Mutating a minibinder against LolD 1

The target is lipoprotein-releasing system ATP-binding protein LolD 1 from Rhodopseudomonas palustris.

Target sequence: MADVLKLDGIRKSYNVGTPVETEVLHGIDLTMQRGDFLALMGPSGSGKSTLLNIIGLLDRPTGGRLLINGEDTGQLSDSALTHLRGHAIGFVFQYHYLISAFTARENVMMPMLVDRGRPDAAMEKRADELLDRVGLSRWRNNSATNMSGGQQQRVAVARALAMDPDLVLADEPTGNLDTKSANDVFELMRQINRERGTTFLLVTHNDDLAERCDRIVRVVDGKIAG

Starting binder: RYDKYEELFDKDLEEAKKYYKKAIEYAKKNGIPILDAFAIVLKKEGVGPDEALIMTLLLLYDKRIF

A model of the two together, with the target as the first chain:
């Protein structure tokens, strides 16, 4: 069974080589397999944010290995790392869900357009299929201003799937939604995970949502607790 | 029609590169996630919500960002 994500002794220091050099991650070991639905939690100052940057391929560790689908990311150029990030990792944000000037379809297409530069029928078909998957086929031509916050976040989930990623990072994805919409969006992500085997890493401070994931990983003082 | 998107992405890509560099330094200094720092930098520079999200998506998906 292939690991989608493997952190092997991940360390991160800031200000390396200066008098104020500080190690924030002290050897993180974490494995995620295809189909995992994992919650990541930790208090302010724990290293959770630093870990999220590294997993998202937005920052490099100073020690250890980070593997995506068995590929050691430490051997990649910055350009190759960006290509891997765009193809292997989908992102769901807490706020600024959609580009309001764009339709739902256009929002879902954005990762593909950025990657390939030109729209085509295959991209439009992909976007329509993803909108159907999130229950929004009838809203594909609506702008964000004509959609509820919960509907907008469903479009953002579809957008995160556009490049057929191996891992979706969802950073507080329901933190700005009312309780009903938050539960609806959570259950959507869970359904996609169960039906398609999509791997999710959910960053949340919400204990109720975390308890509904396959497991909870807690980061305390730069280490995985427990 | 796709030309409209291409022109928009090219203009925003160069600004995204600039603000990403600032965001890296801001994140390092303040101990926060790079994407949070990016949002803060864009807001300080007066970038509106739609353009900020476009720049964020360029940061994440555009191979030319480096």
């Amino acid at each position: 069974m292939a690991d989608v994500l493997k952190l092997d002794g991940i360390r991160k220091s800031y200000n390396v080589g200066t008098p104020v050099e500080t190690e924030v991650l002290h050897g993180i070991d974490l494995t995620m397999q295809r189909g995992d639905f994992l919650a990541l939690m930790g208090p302010s100052g724990s290293g959770k944010s630093t870990l999220l940057n590294i997993i998202g391929l937005l920052d490099r560790p100073t020690g250890g290995r980070l593997l995506i689908n068995g590929e050691d990311t430490g051997q990649l150029s910055d350009s190759a790392l960006t290509h891997l990030r765009g193809h292997a990792i989908g992102f769901v944000f807490q706020y600024h869900y959609l580009i309001s000037a764009f339709t739902a379809r256009e929002n879902v297409m954005m990762p593909m357009l950025v990657d390939r530069g030109r729209p085509d029928a295959a991209m439009e078909k992909r976007a329509d299929e993803l909108l159907d998957r999130v229950g929004l086929s009838r809203w594909r031509n609506n702008s964000a201003t004509n959609m509820s916050g919960g509907q907008q976040q469903r479009v953002a989930v579809a957008r995160a799937l556009a490049m057929d990623p191996d891992l979706v990072l969802a950073d507080e994805p329901t933190g700005n939604l009312d309780t009903k919409s938050a539960n609806d969006v959570f259950e959507l992500m869970r359904q996609i995970n169960r039906e398609r085997g999509t791997t999710f890493l959910l960053v949340t401070h919400n204990d109720d949502l975390a308890e509904r994931c396959d497991r909870i990983v807690r980061v305390v003082d730069g280490k995985i607790a427990g | 029609r796709y030309d409209k998107y291409e022109e928009l992405f090219d203009k925003d890509l160069e600004e995204a590169k600039k603000y990403y560099k600032k965001a890296i330094e801001y994140a390092k200094k303040n101990g926060i996630p790079i994407l949070d720092a990016f949002a803060i930098v864009l807001k300080k520079e007066g970038v509106g919500p739609d353009e900020a999200l476009i720049m964020t998506l360029l940061l994440l998906y555009d191979k030319r960002i480096f």

All structures and outcomes here are computed from models of the interface, not measured.

1. The first step mutates binder isoleucine 34 to leucine and aspartate 50 to glutamine. Ile34 rests on target Asn53 and Leu58, while Asp50 hydrogen-bonds to target Ser100 and Ala101. Is this a gain or a loss for predicted binding? Seemingly a large loss, so the starting design stays. Leu34 shifts to target Asp59, and Gln50 keeps the Ser100 bonds but loses the one to Ala101. This step alone cannot divide the blame between them.

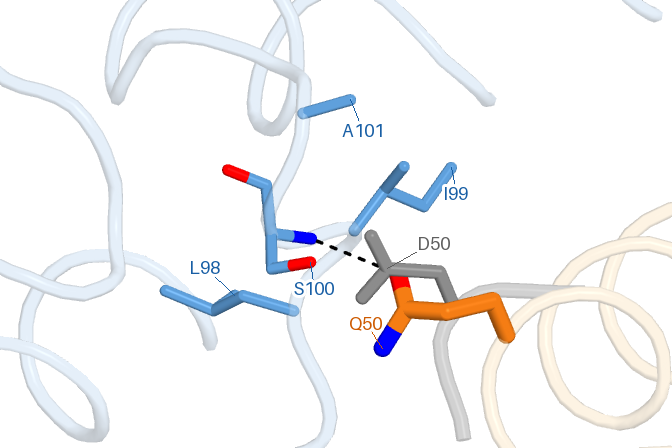
Aspartate 50 to glutamine, with the old side chain gray, the new one orange, and target Leu98, Ile99, Ser100 and Ala101 blue. Only one of the repeated predictions is pictured each time, with dashes for its possible hydrogen bonds; the text follows the consensus of the predictions, so the two can differ.

2. Binder Lys63, in a loop, only grazes target Ser79, Thr82 and Asp115. What does mutating lysine 63 to glutamate do? It leaves predicted binding about unchanged and is not kept. Glu63 lies against target His83 and hydrogen-bonds to it, but a bond at the edge of an interface may be worth little more than the bonds to water it replaces.

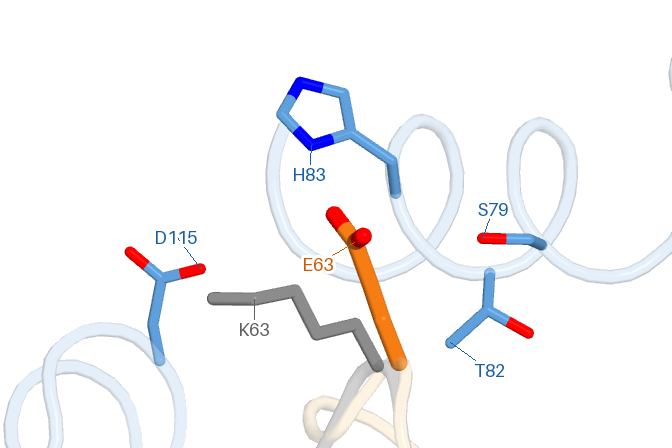
Lysine 63 to glutamate, with target Ser79, Thr82, His83 and Asp115.

3. Pro49, in the binder's third helix, brushes target His96. Would mutating proline 49 to leucine give a variant preferred over the best design so far? No, neither is predicted to bind better, and proline stays. Leu49 finds no lasting contact with the target, so its extra nonpolar surface probably goes unused.

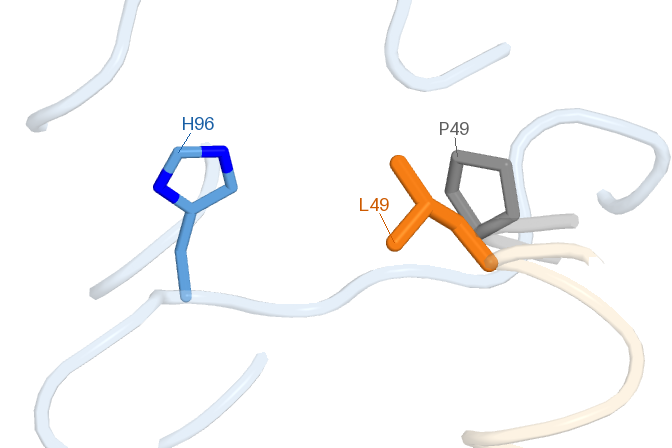
Proline 49 to leucine, with target His96.

4. Binder Leu53, in the same helix, sits against target Phe93, Leu98 and Ile99. Is the binder worse after mutating leucine 53 to methionine? No, it is expected to bind about the same, and leucine is retained. Met53 keeps Ile99 but trades the other partners for target Tyr97. One flexible, nonpolar side chain can apparently stand in for another on this greasy patch.

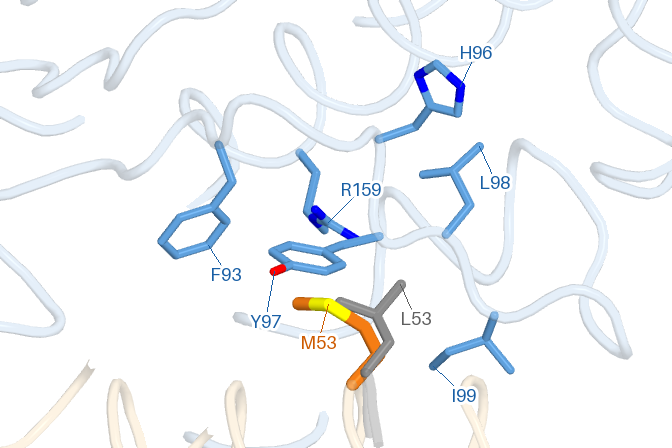
Leucine 53 to methionine, with target Phe93, Tyr97, Leu98 and Ile99.

5. The next step mutates binder leucine 53 to tyrosine, again at the contact with target Phe93, Leu98 and Ile99. Is affinity likely to rise or fall? The prediction is a probable fall, so Leu53 stays. Tyr53 hydrogen-bonds to target Tyr95 and touches Tyr97, Leu98 and Ile99, while binder Ile34 loses its hold on target Asn53. Methionine also gives up Phe93 without harm, so a likelier cause is that the rigid ring disturbs how the binder sits.

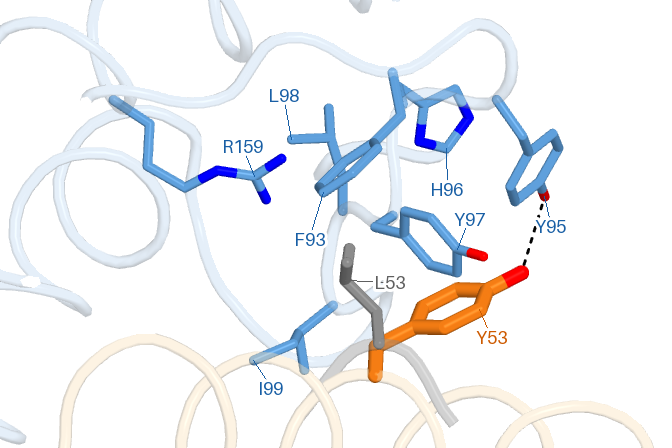
Leucine 53 to tyrosine, with target Phe93, Tyr95, Tyr97, Leu98 and Ile99.

6. Asp50, in the binder's third helix, touches target Ile99 and hydrogen-bonds to the Ser100 side chain and the backbone of Ser100 and Ala101. Would binding be better or worse after mutating only aspartate 50 to glutamine? Far worse, by the prediction, and the mutation is dropped. Gln50 bonds to the backbone of target Leu98 and Ser100 but misses Ala101, as in step 1. A short carboxylate seems to fit this loop in a way that a longer, neutral amide cannot. This mutation could account for the loss in step 1, leaving the effect of Leu34 unknown.

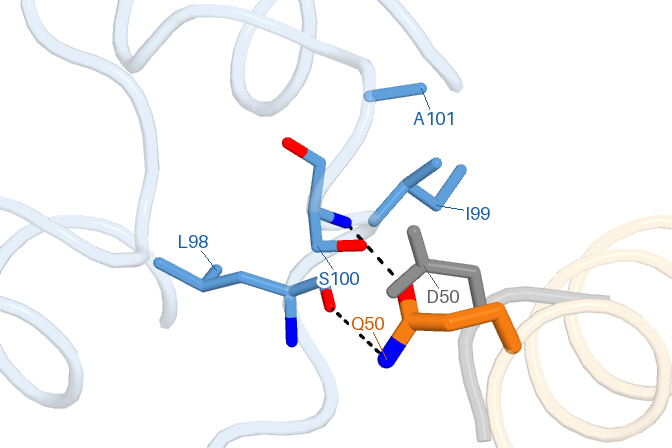
Aspartate 50 to glutamine, with target Leu98, Ile99, Ser100 and Ala101.

7. Arg1, at the binder's tip, has no stable partner on the target. Is mutating arginine 1 to methionine a gain or a loss? Seemingly a slight gain in predicted binding, and this becomes the best design so far. Met1 settles against target Glu106, Met109 and Pro119. An uncharged chain plausibly suits this partly nonpolar surface better than arginine, though contacts also shift around binder Pro33 and Ile34.

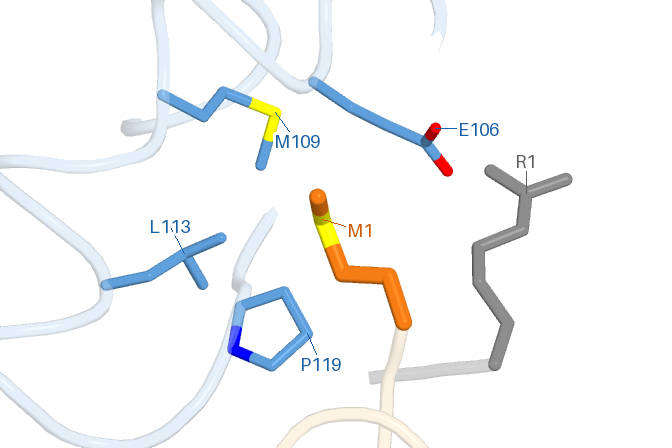
Arginine 1 to methionine, with the old binder overlaid on the new pose beside target Glu106, Met109, Leu113 and Pro119.

8. Binder Glu6, in the first helix, makes no consistent target contact, whereas Asp50 bonds to target Ser100 and Ala101. What does mutating glutamate 6 to tryptophan together with aspartate 50 to tyrosine do? It greatly impairs predicted binding, and both mutations are discarded. The binder cannot be placed reliably, so there are no new contacts to interpret. Step 6 makes the loss of aspartate the natural suspect, but tryptophan may contribute.

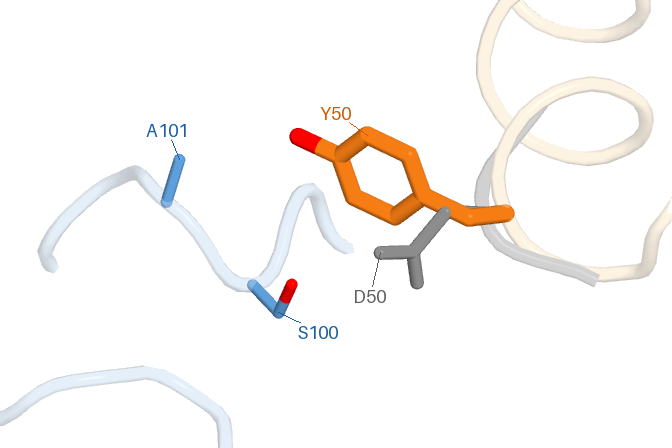
Aspartate 50 to tyrosine, with the old binder overlaid on the new pose beside target Ser100 and Ala101.

9. Lys28, in the binder's first helix, now just reaches target Asn15. Would mutating lysine 28 to glutamate be preferred over the best design so far? Yes, it is predicted to bind better, and it is carried forward with Met1. Glu28 lies against target Tyr14 and Asn15, hydrogen-bonds to the backbone of Asn15 and Val16, and bonds to Asn15 through its own backbone. Binder Ile32 adds a backbone bond to Tyr14. The likely reason is that a carboxylate can accept hydrogen bonds from backbone NH groups, which lysine's side chain cannot.

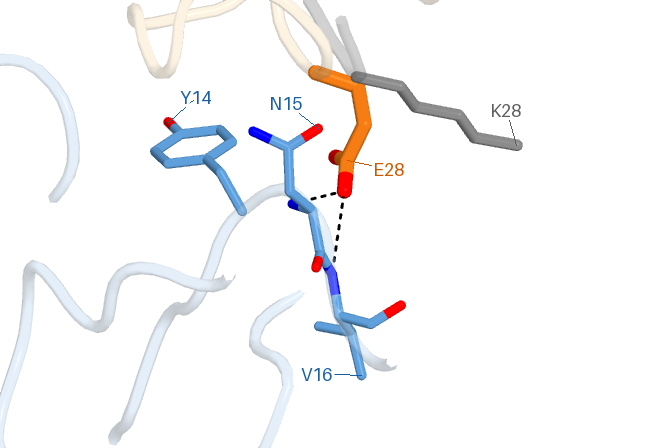
Lysine 28 to glutamate, with target Tyr14, Asn15 and Val16.

10. Binder Pro33, in a loop, touches target Ser49 and Thr50, and Leu35, in the second helix, meets target Asn53 and Leu58. Is the binder worse after mutating proline 33 to tryptophan and leucine 35 to phenylalanine? Yes, its modelled binding is worse, and neither is kept. Trp33 reaches target Leu52, Asn53, Phe93 and Asp171, and Phe35 reaches Leu58, Phe91 and Phe93. However, position 35 loses its backbone bond to Asn53, and binder Glu28 loses bonds to target Asn15 and sits near the like-charged target Asp59. The added bulk may displace these polar anchors, though neither ring can be blamed individually.

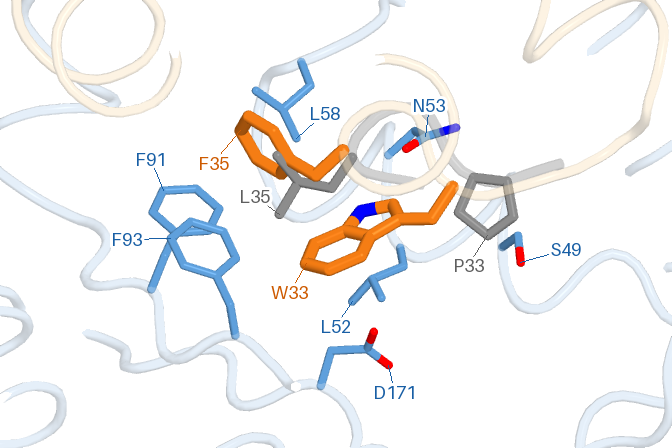
Proline 33 to tryptophan and leucine 35 to phenylalanine, with the old binder overlaid on the new pose beside target Ser49, Asn53, Leu58, Phe91 and Phe93.

11. Binder Leu57, in the third helix, nestles against target Met110 and Arg159. Is mutating leucine 57 to tyrosine likely to gain or lose affinity? It is predicted to lose affinity, so leucine remains. Tyr57 keeps both partners and adds a hydrogen bond to Arg159, so its own contacts do not explain the loss. Accommodating it may strain other parts of the interface, as the bond from binder Ile32 to target Tyr14 disappears.

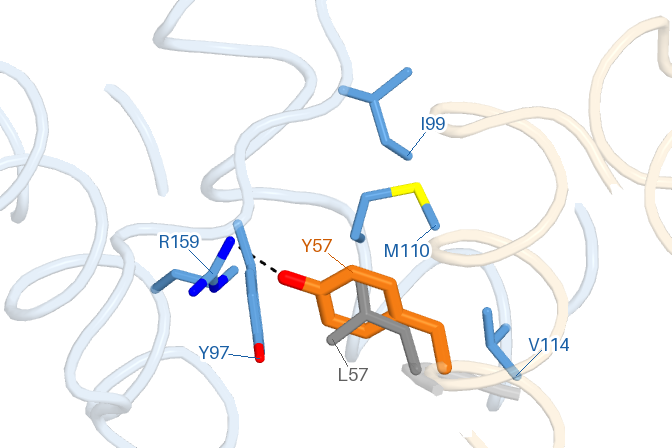
Leucine 57 to tyrosine, with target Tyr97, Ile99, Met110, Val114 and Arg159.

12. Binder Pro33 rests on target Ser49 and Thr50, and the binder's last residue, Phe66, on target Asp78. Would binding be better or worse after mutating proline 33 to alanine and phenylalanine 66 to tyrosine? Slightly better, as computed, and both join the best design so far. Ala33 touches only Ser49 and Tyr66 stays on Asp78, so the contacts offer no clear explanation. Alanine might relax the loop, or tyrosine might suit polar surroundings, but neither is tested alone.

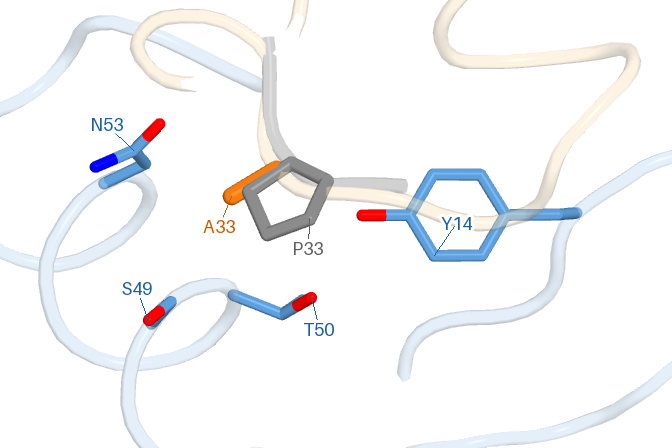
Proline 33 to alanine, with target Tyr14, Ser49, Thr50 and Asn53.

13. Binder Lys63 now leans on target Thr82. In this setting, is mutating lysine 63 to glutamate a gain or a loss? Seemingly neither: predicted binding is a wash, and lysine stays. Glu63 keeps Thr82 and again hydrogen-bonds to target His83, but lies near the negative charge of target Asp115. As in step 2, the bond seems to be worth little, and here repulsion may also offset it.

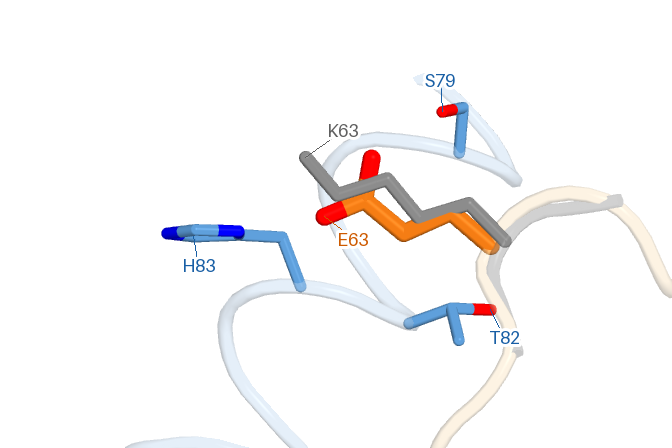
Lysine 63 to glutamate, with target Ser79, Thr82 and His83.

14. Binder Leu57 contacts target Met110 and Arg159, and Lys63 contacts target Thr82. What does mutating leucine 57 to phenylalanine along with lysine 63 to glutamate do? It leaves expected binding about the same, and the pair is not adopted. Phe57 keeps leucine's partners, and Glu63 hydrogen-bonds to target Ser79 and His83. Since Glu63 alone makes little difference, a ring appears tolerable at position 57, which suggests that the trouble in step 11 comes from tyrosine's hydroxyl.

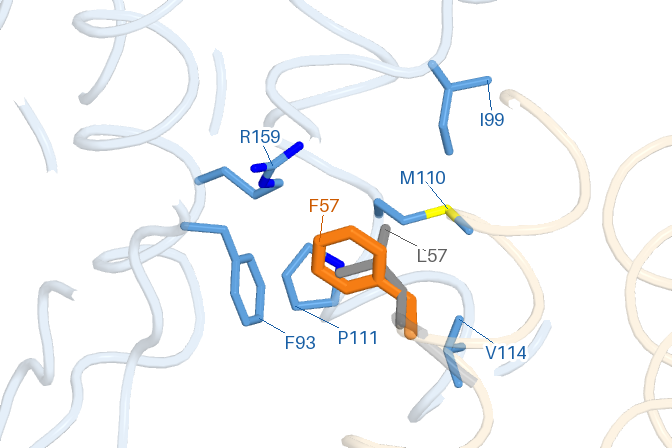
Leucine 57 to phenylalanine, with target Phe93, Ile99, Met110, Val114 and Arg159.

The best design overall comes from step 12 and carries arginine 1 to methionine, lysine 28 to glutamate, proline 33 to alanine and phenylalanine 66 to tyrosine. It is predicted to bind far better than the start, with a confidently modelled interface.

Final binder: MYDKYEELFDKDLEEAKKYYKKAIEYAEKNGIAILDAFAIVLKKEGVGPDEALIMTLLLLYDKRIY

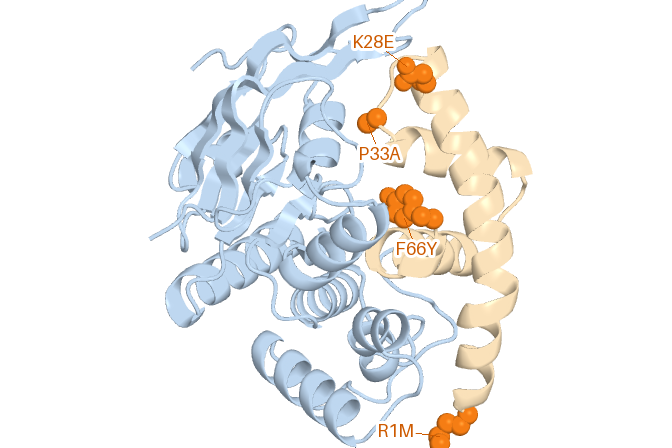
The final complex, with the target pale blue, the binder pale orange, and side chains that differ from the start as orange spheres.

For this target, the predictions favor two carboxylates that grip loop backbone: binder Asp50 at target Ser100 and Ala101, and binder Glu28 at target Asn15 and Val16. Between them they favor nonpolar side chains, with leucine or methionine at binder position 53 and leucine, or apparently phenylalanine, at 57. Binder Ile34 and Leu35 cover target Leu58 and bond through their backbones to Asn53. Binder Tyr5, Phe9, Leu60 and Tyr61 also cover nonpolar target surface, though no step tests them.

Smaller predicted gains come from the binder's Ala33 and Tyr66 pair and from Met1, although its contacts do not persist in the final model. The mutations tried at 49 and 63 make little difference. The predictions argue against replacing Asp50, placing tyrosine at 57 or probably 53, and putting large rings at 33 and 35 together.